The target was a winged helix-turn-helix domain-containing protein from Clostridia.

Target sequence: MAEIEERTLPLEKIECADLKILLPEKMIYRNGQEIPLNRHEFDTLVYLARHPGWVQSKEQIYEAVWTEEVADYENAVMWCISQLRKKLEPDPDRLQYIHTVKGVGYKFENRSEE

Starting nanobody, numbered sequentially along the chain: QVQLAESGGGLVQPGGSLRLSCSASGGSRFINTMGWYRQAPGKQRELVASIFRIGNSKTNYADSVKGRFTISRDNVEKRVYLEMNNLKPEDTAVYYCNAEVIADNYWGQGTQVTVSS

All structures and binding effects below were computed, not measured.

Step 1 changed binder phenylalanine 30 to isoleucine in CDR1 and asparagine 105 to aspartate in CDR3. Phe30 had rested against target Glu63 and Ala64, and Asn105 against target Pro10. The pair was predicted to stabilize the complex and became the working design. Ile30 kept only the Glu63 contact, while Asp105 formed a salt bridge with target Arg50. Binder Arg29 also gained hydrogen bonds to the backbone of target Ala64 and Val65, and binder Gln44 to target Thr8. The new charge pairing plausibly helped, though neither substitution was tested alone.

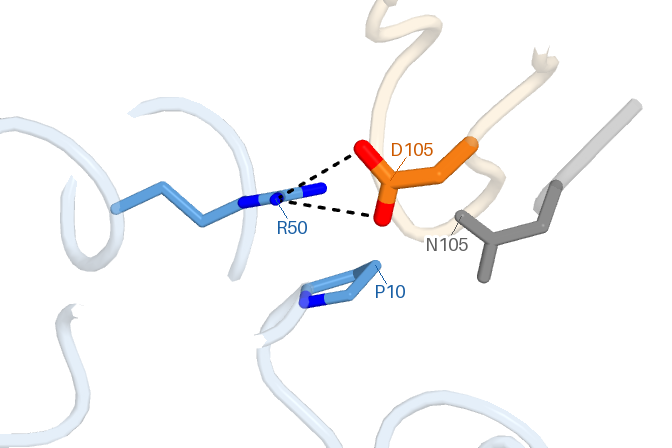
Asparagine 105 to aspartate, with the old side chain gray, the new one orange, and target Pro10 and Arg50 blue. Dashes in these pictures mark polar contacts in a single prediction; the text goes by what most predictions agree on, which may be fewer bonds.

Step 2 combined lysine 58 to isoleucine in CDR2 with alanine 103 to tyrosine in CDR3. The original residues touched target Trp54 and Leu23, respectively. Strong destabilization was predicted. The binder could not be placed reliably, so its new contacts were unknown; tyrosine may have been too large for alanine's space.

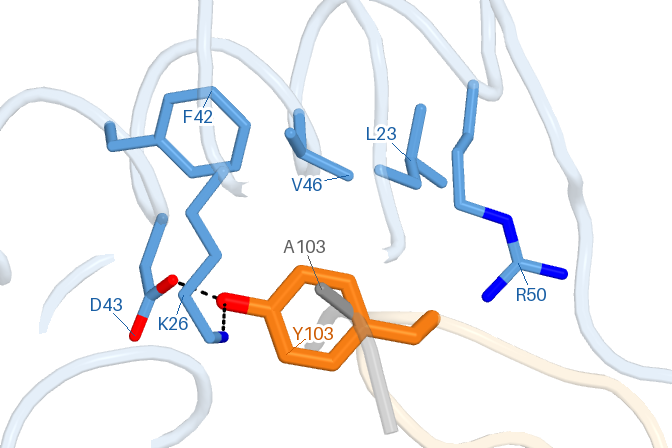
Alanine 103 to tyrosine, with target Leu23, Phe42 and Val46.

In step 3, CDR3 received glutamate 100 to glutamine and isoleucine 102 to valine. Glu100 had salt-bridged target Arg50 and hydrogen-bonded to target His51. Ile102 had packed against target Asp43, Val46, Tyr47 and Ala64, its backbone bonding to Arg50. The complex was predicted to be much less stable. No dependable binding geometry emerged, perhaps because glutamine removed a charge, valine reduced the packing surface, or both.

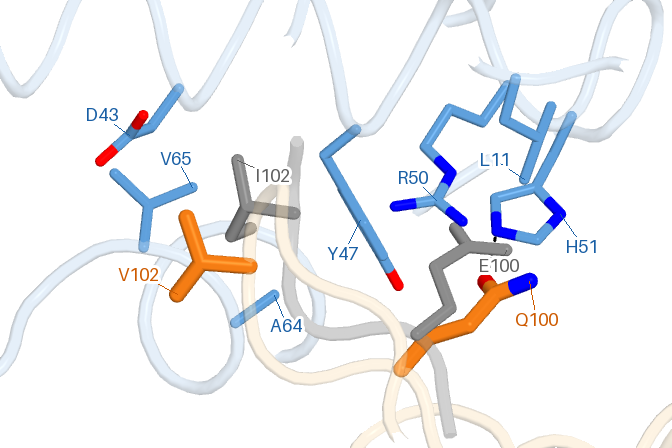
Glutamate 100 to glutamine and isoleucine 102 to valine, with target Asp43, Tyr47, Arg50 and His51.

Step 4 tried lysine 58 to proline and, in CDR3, aspartate 104 to glutamate. Lys58 lay against target Trp54, and Asp104 paired with target Lys26. These substitutions were predicted to destabilize the complex greatly, leaving its arrangement uncertain. Glutamate preserved the charge, so its extra length or proline's backbone restriction could have been responsible.

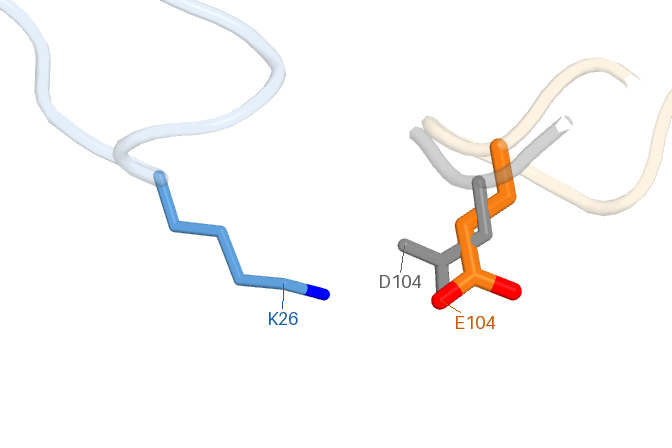
Aspartate 104 to glutamate, with target Lys26.

Step 5 paired lysine 58 to proline, again beside target Trp54, with arginine 29 to valine in CDR1. On the target, Arg29 had salt-bridged Asp43, bonded to the Ala64 and Val65 backbone, and touched Thr67. A large loss of stability was predicted, with no trustworthy pose. Valine could not reproduce arginine's polar bonds, although the proline remained a suspect too.

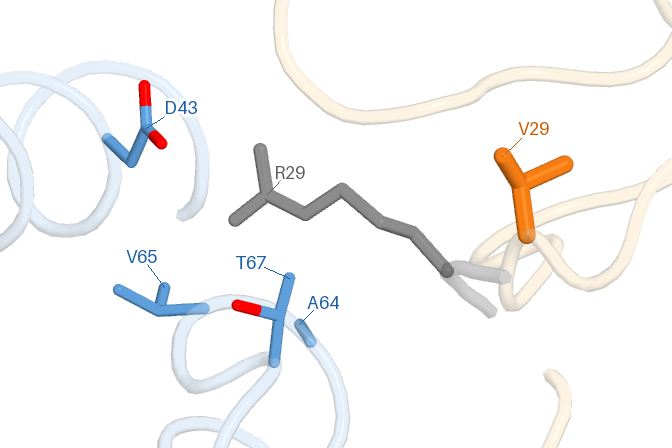
Arginine 29 to valine, with target Asp43, Ala64, Val65 and Thr67.

Step 6 introduced threonine 33 to valine in CDR1 and isoleucine 54 to tyrosine in CDR2. Thr33 touched target His51, whereas Ile54 had no consistent partner. The combination was predicted to stabilize the complex and was carried forward. Val33 stayed on His51, and Tyr54 packed against target Gln60 and hydrogen-bonded to target Glu63. The binder shifted: its Lys58 bonded to the backbone of target Val55, while its Gln44 and Glu46 left target Thr8. Tyrosine's reach and hydroxyl offered a plausible explanation, though valine may also have contributed.

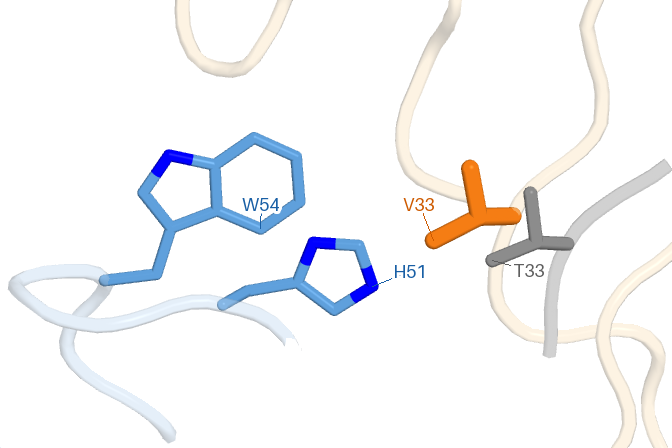
Threonine 33 to valine, with target His51 and Trp54.

Step 7 returned tyrosine 54 to isoleucine and changed alanine 103 to valine. Tyr54 had engaged target Gln60 and Glu63, and Ala103 target Leu23. The prediction was a sharply destabilized complex. Ile54 retained Gln60 but lost the hydrogen bond to Glu63. Val103 reached target Val46 as well as Leu23, and binder Asn32 and Phe52 picked up target Ala64 and His51, respectively. The added packing apparently did not offset the lost bond or possible crowding at position 103.

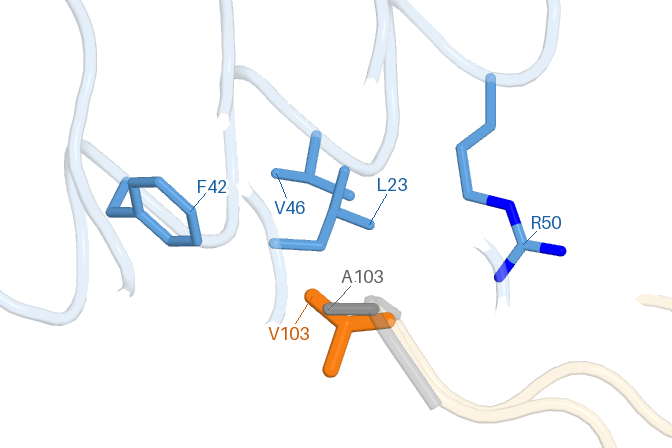
Alanine 103 to valine, with target Leu23, Phe42 and Val46.

Step 8 took glutamate 100 to arginine and aspartate 105 to tryptophan. Both acids had formed salt bridges with target Arg50, and Glu100 also bonded to target His51. This was predicted to destabilize the complex severely. Placement was unreliable; removing both acids and adding a positive charge near Arg50 probably spoiled the electrostatic match.

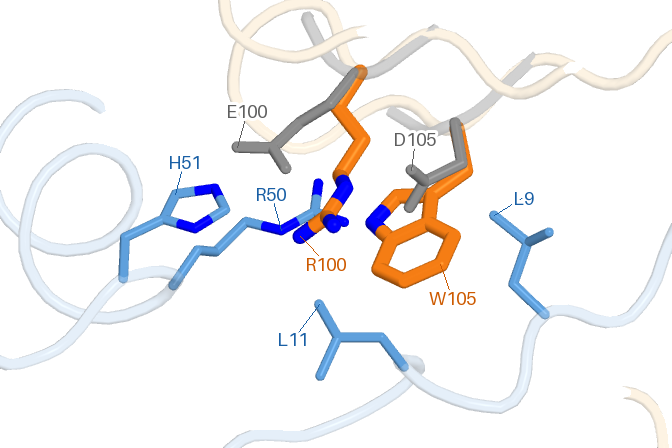
Glutamate 100 to arginine and aspartate 105 to tryptophan, overlaid on the earlier pose with target Arg50 and His51.

In step 9, the substitutions were glutamate 100 to aspartate and isoleucine 102 to leucine. Glu100 held target Arg50 and His51, while Ile102 covered the helical surface around target Tyr47. Predicted stability fell steeply, and no clear pose was found. Aspartate may have been too short to preserve glutamate's bonds, but its effect could not be separated from leucine's.

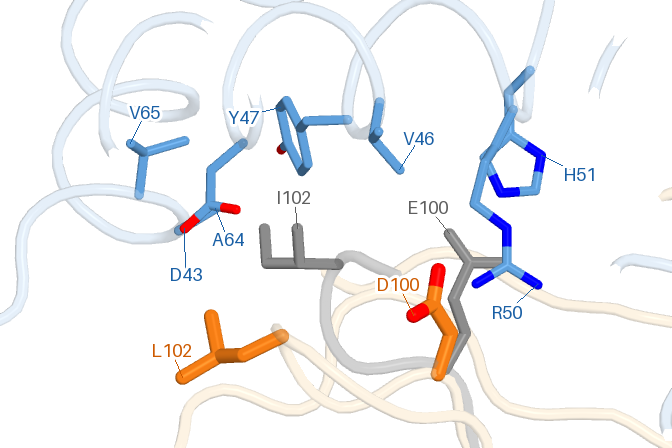
Glutamate 100 to aspartate and isoleucine 102 to leucine, overlaid on the earlier pose with target Asp43, Tyr47, Arg50 and His51.

Step 10 reverted isoleucine 30 to phenylalanine and changed glutamate 100 to isoleucine. The outgoing residues contacted target Glu63 and the target's Arg50–His51 pair, respectively. The variant was predicted to be strongly destabilizing, and its contacts could not be assigned. Since the starting design had accommodated Phe30, losing glutamate's polar bonds seemed the likelier cause.

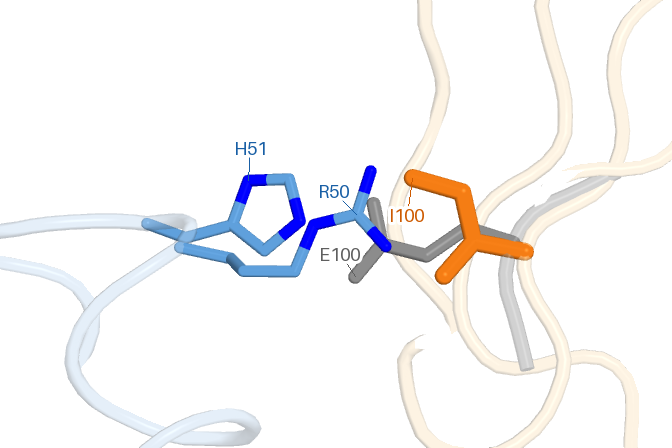
Glutamate 100 to isoleucine, overlaid on the earlier pose with target Arg50 and His51.

Step 11 altered two neighbours, isoleucine 102 to leucine and alanine 103 to methionine. Ile102 sat on the patch around target Tyr47, and Ala103 on target Leu23. Together they were predicted to destabilize the complex greatly. The geometry was unresolved, but the result fitted limited room at position 103, where tyrosine and valine had also accompanied losses.

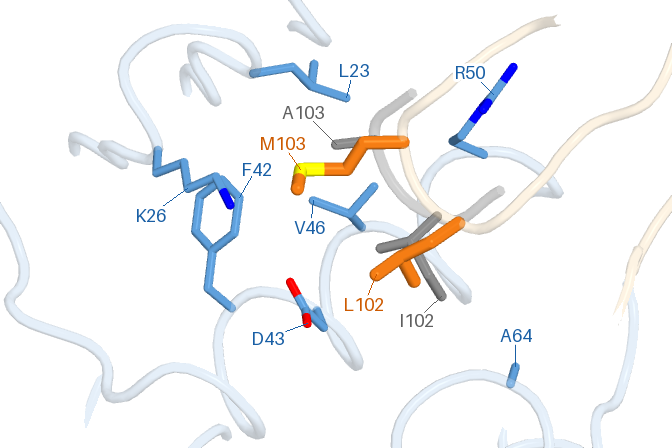
Isoleucine 102 to leucine and alanine 103 to methionine, with target Leu23, Asp43 and Val46.

Step 12 joined isoleucine 102 to leucine, on that same patch, with aspartate 105 to threonine, replacing a salt-bridge partner of target Arg50. The calculation predicted a far less stable complex and gave no reliable orientation. Neutral threonine could not maintain the salt bridge, which may have contributed.

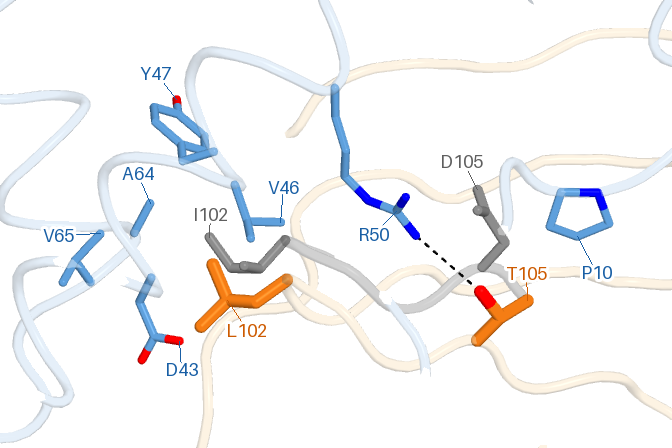
Isoleucine 102 to leucine and aspartate 105 to threonine, with target Pro10, Tyr47 and Arg50.

Step 13 changed threonine 59 to glycine in CDR2 and glutamate 100 to leucine. Thr59 only grazed target Trp54, whereas Glu100 bonded to target Arg50 and His51. Severe destabilization was predicted, without a settled pose. Glycine may have loosened the backbone, but every replacement of Glu100 had accompanied a large loss, suggesting that both its charge and its reach mattered.

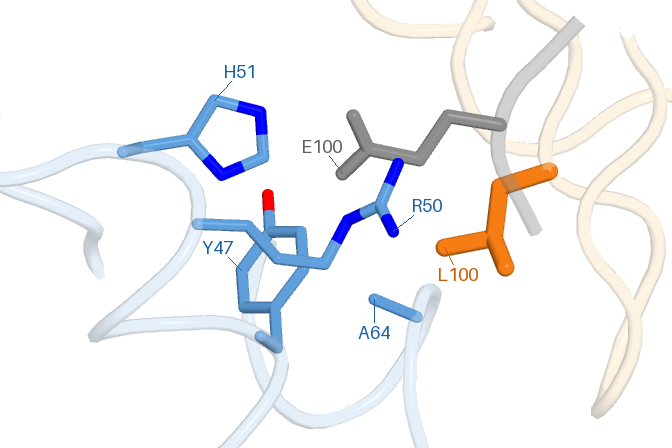
Glutamate 100 to leucine, with target Tyr47, Arg50 and His51.

Step 14 tested phenylalanine 52 to isoleucine in CDR2 with aspartate 104 to proline. Phe52 leaned on target Trp54 and Gln56, and in this working design Asp104 merely brushed target Arg50. The pair was predicted to destabilize the complex heavily. The structure was too uncertain to explain why, although proline might have distorted CDR3.

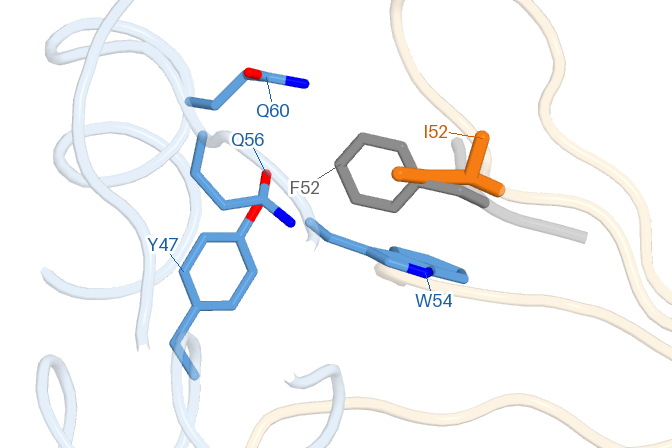
Phenylalanine 52 to isoleucine, with target Trp54 and Gln56.

Step 15 combined phenylalanine 52 to proline with isoleucine 102 to leucine. Phe52 had touched target Trp54 and Gln56, and Ile102 target Asp43, Val46, Tyr47 and Ala64. These substitutions were predicted to stabilize the complex strongly, and both entered the working design. Pro52 kept the Trp54 contact, while Leu102 kept Asp43, Tyr47 and the backbone hydrogen bond to target Arg50. As the pose shifted, binder Val33 and Ser57 settled against Trp54, binder Ile30 reached Ala64, and binder Lys58 lost its bond to target Val55. Leu102 had accompanied large losses in steps 9, 11 and 12, so its partner substitution seemed to matter. Compact proline perhaps allowed a closer fit around Trp54 that also suited leucine.

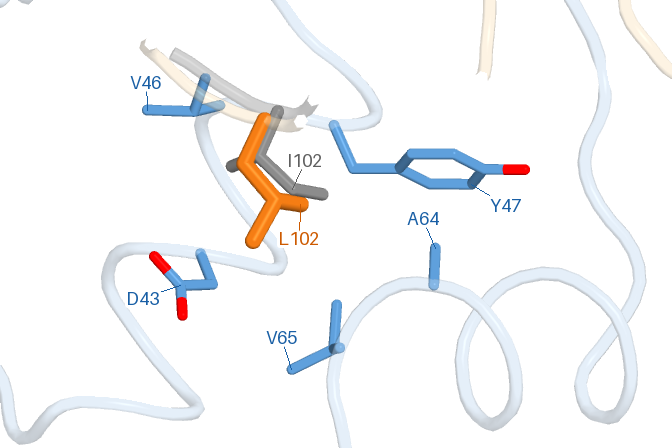
Isoleucine 102 to leucine, with target Asp43, Val46, Tyr47 and Ala64.

Step 16 changed serine 57 to arginine in CDR2 and aspartate 104 to tyrosine. Ser57 touched target Trp54, and Asp104 again formed a salt bridge with target Lys26. The change was predicted to destabilize the complex. Arg57 kept Trp54 and bonded to the backbone of target Val55, while Tyr104 lay against target Pro10. The binder moved, and its Val33 left target His51. The new contacts probably did not repay these losses at Lys26 and His51.

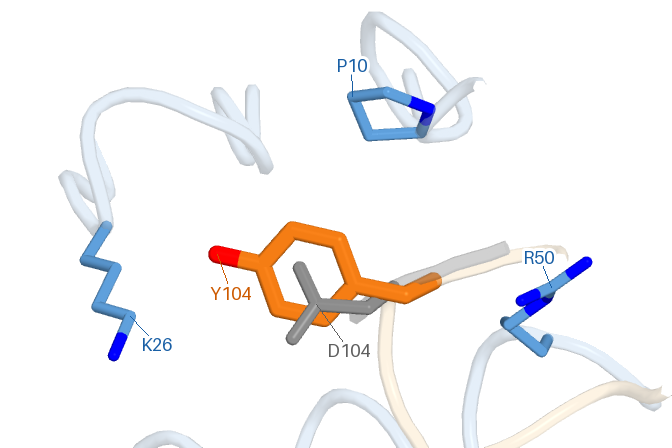
Aspartate 104 to tyrosine, with target Pro10, Lys26 and Arg50.

Step 17 took proline 52 to leucine and tyrosine 54 to leucine. Pro52 rested on target Trp54, and Tyr54 engaged target Gln60 and Glu63. A large destabilization was predicted. The leucines retained Trp54 and Gln60, but the Glu63 hydrogen bond disappeared, as in step 7. In the shifted pose, binder Ile30 lost target Ala64 and binder Ser57 lost Trp54. The missing hydroxyl, extra bulk at position 52, or both may have been responsible.

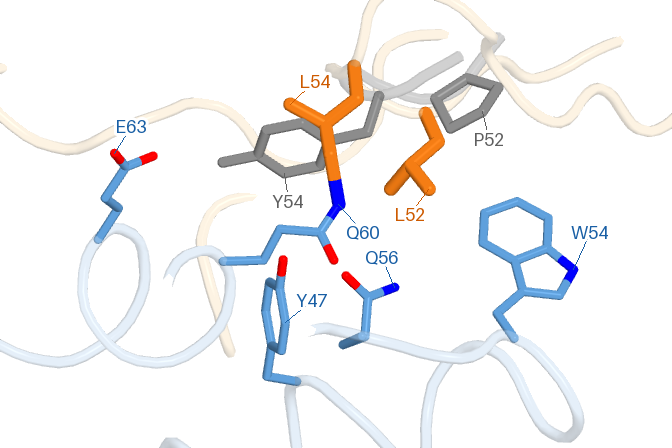
Proline 52 to leucine and tyrosine 54 to leucine, with target Trp54, Gln60 and Glu63.

The best design overall came from step 15 and carried Ile30, Val33, Pro52, Tyr54, Leu102 and Asp105. It was predicted to form a far more stable complex than the starting nanobody, with a confidently modelled interface.

Final sequence: QVQLAESGGGLVQPGGSLRLSCSASGGSRIINVMGWYRQAPGKQRELVASIPRYGNSKTNYADSVKGRFTISRDNVEKRVYLEMNNLKPEDTAVYYCNAEVLADDYWGQGTQVTVSS

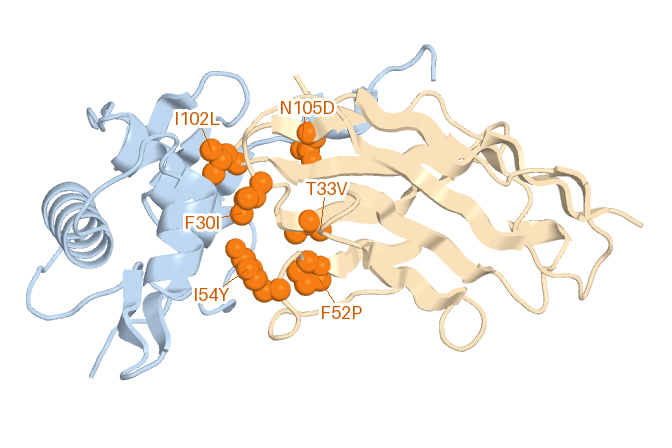
The whole final complex, with the target pale blue, the binder pale orange, and side chains differing from the start as orange spheres.

The predictions favored an acidic CDR3, with Glu100 and Asp105 facing target Arg50, Glu100 also reaching target His51, and Asp104 pairing with target Lys26. Between these acids, they favored an aliphatic residue at 102 against target Asp43 and Tyr47, and a small alanine at 103 against target Leu23. Leucine at 102 appeared in an improvement only alongside Pro52.

In the other loops, the favored binder surrounded target Trp54 with compact Val33, Pro52 and Ser57. It offered target Glu63 a hydrogen bond from Tyr54 and packing from Ile30, and used Arg29 to engage target Asp43 and nearby backbone. The predictions disfavored variants that replaced binder Glu100 or Arg29, removed the other CDR3 acids, enlarged Ala103, made Tyr54 aliphatic, or put isoleucine or proline at 58. Because all substitutions came in pairs, these preferences for individual positions remained inferences.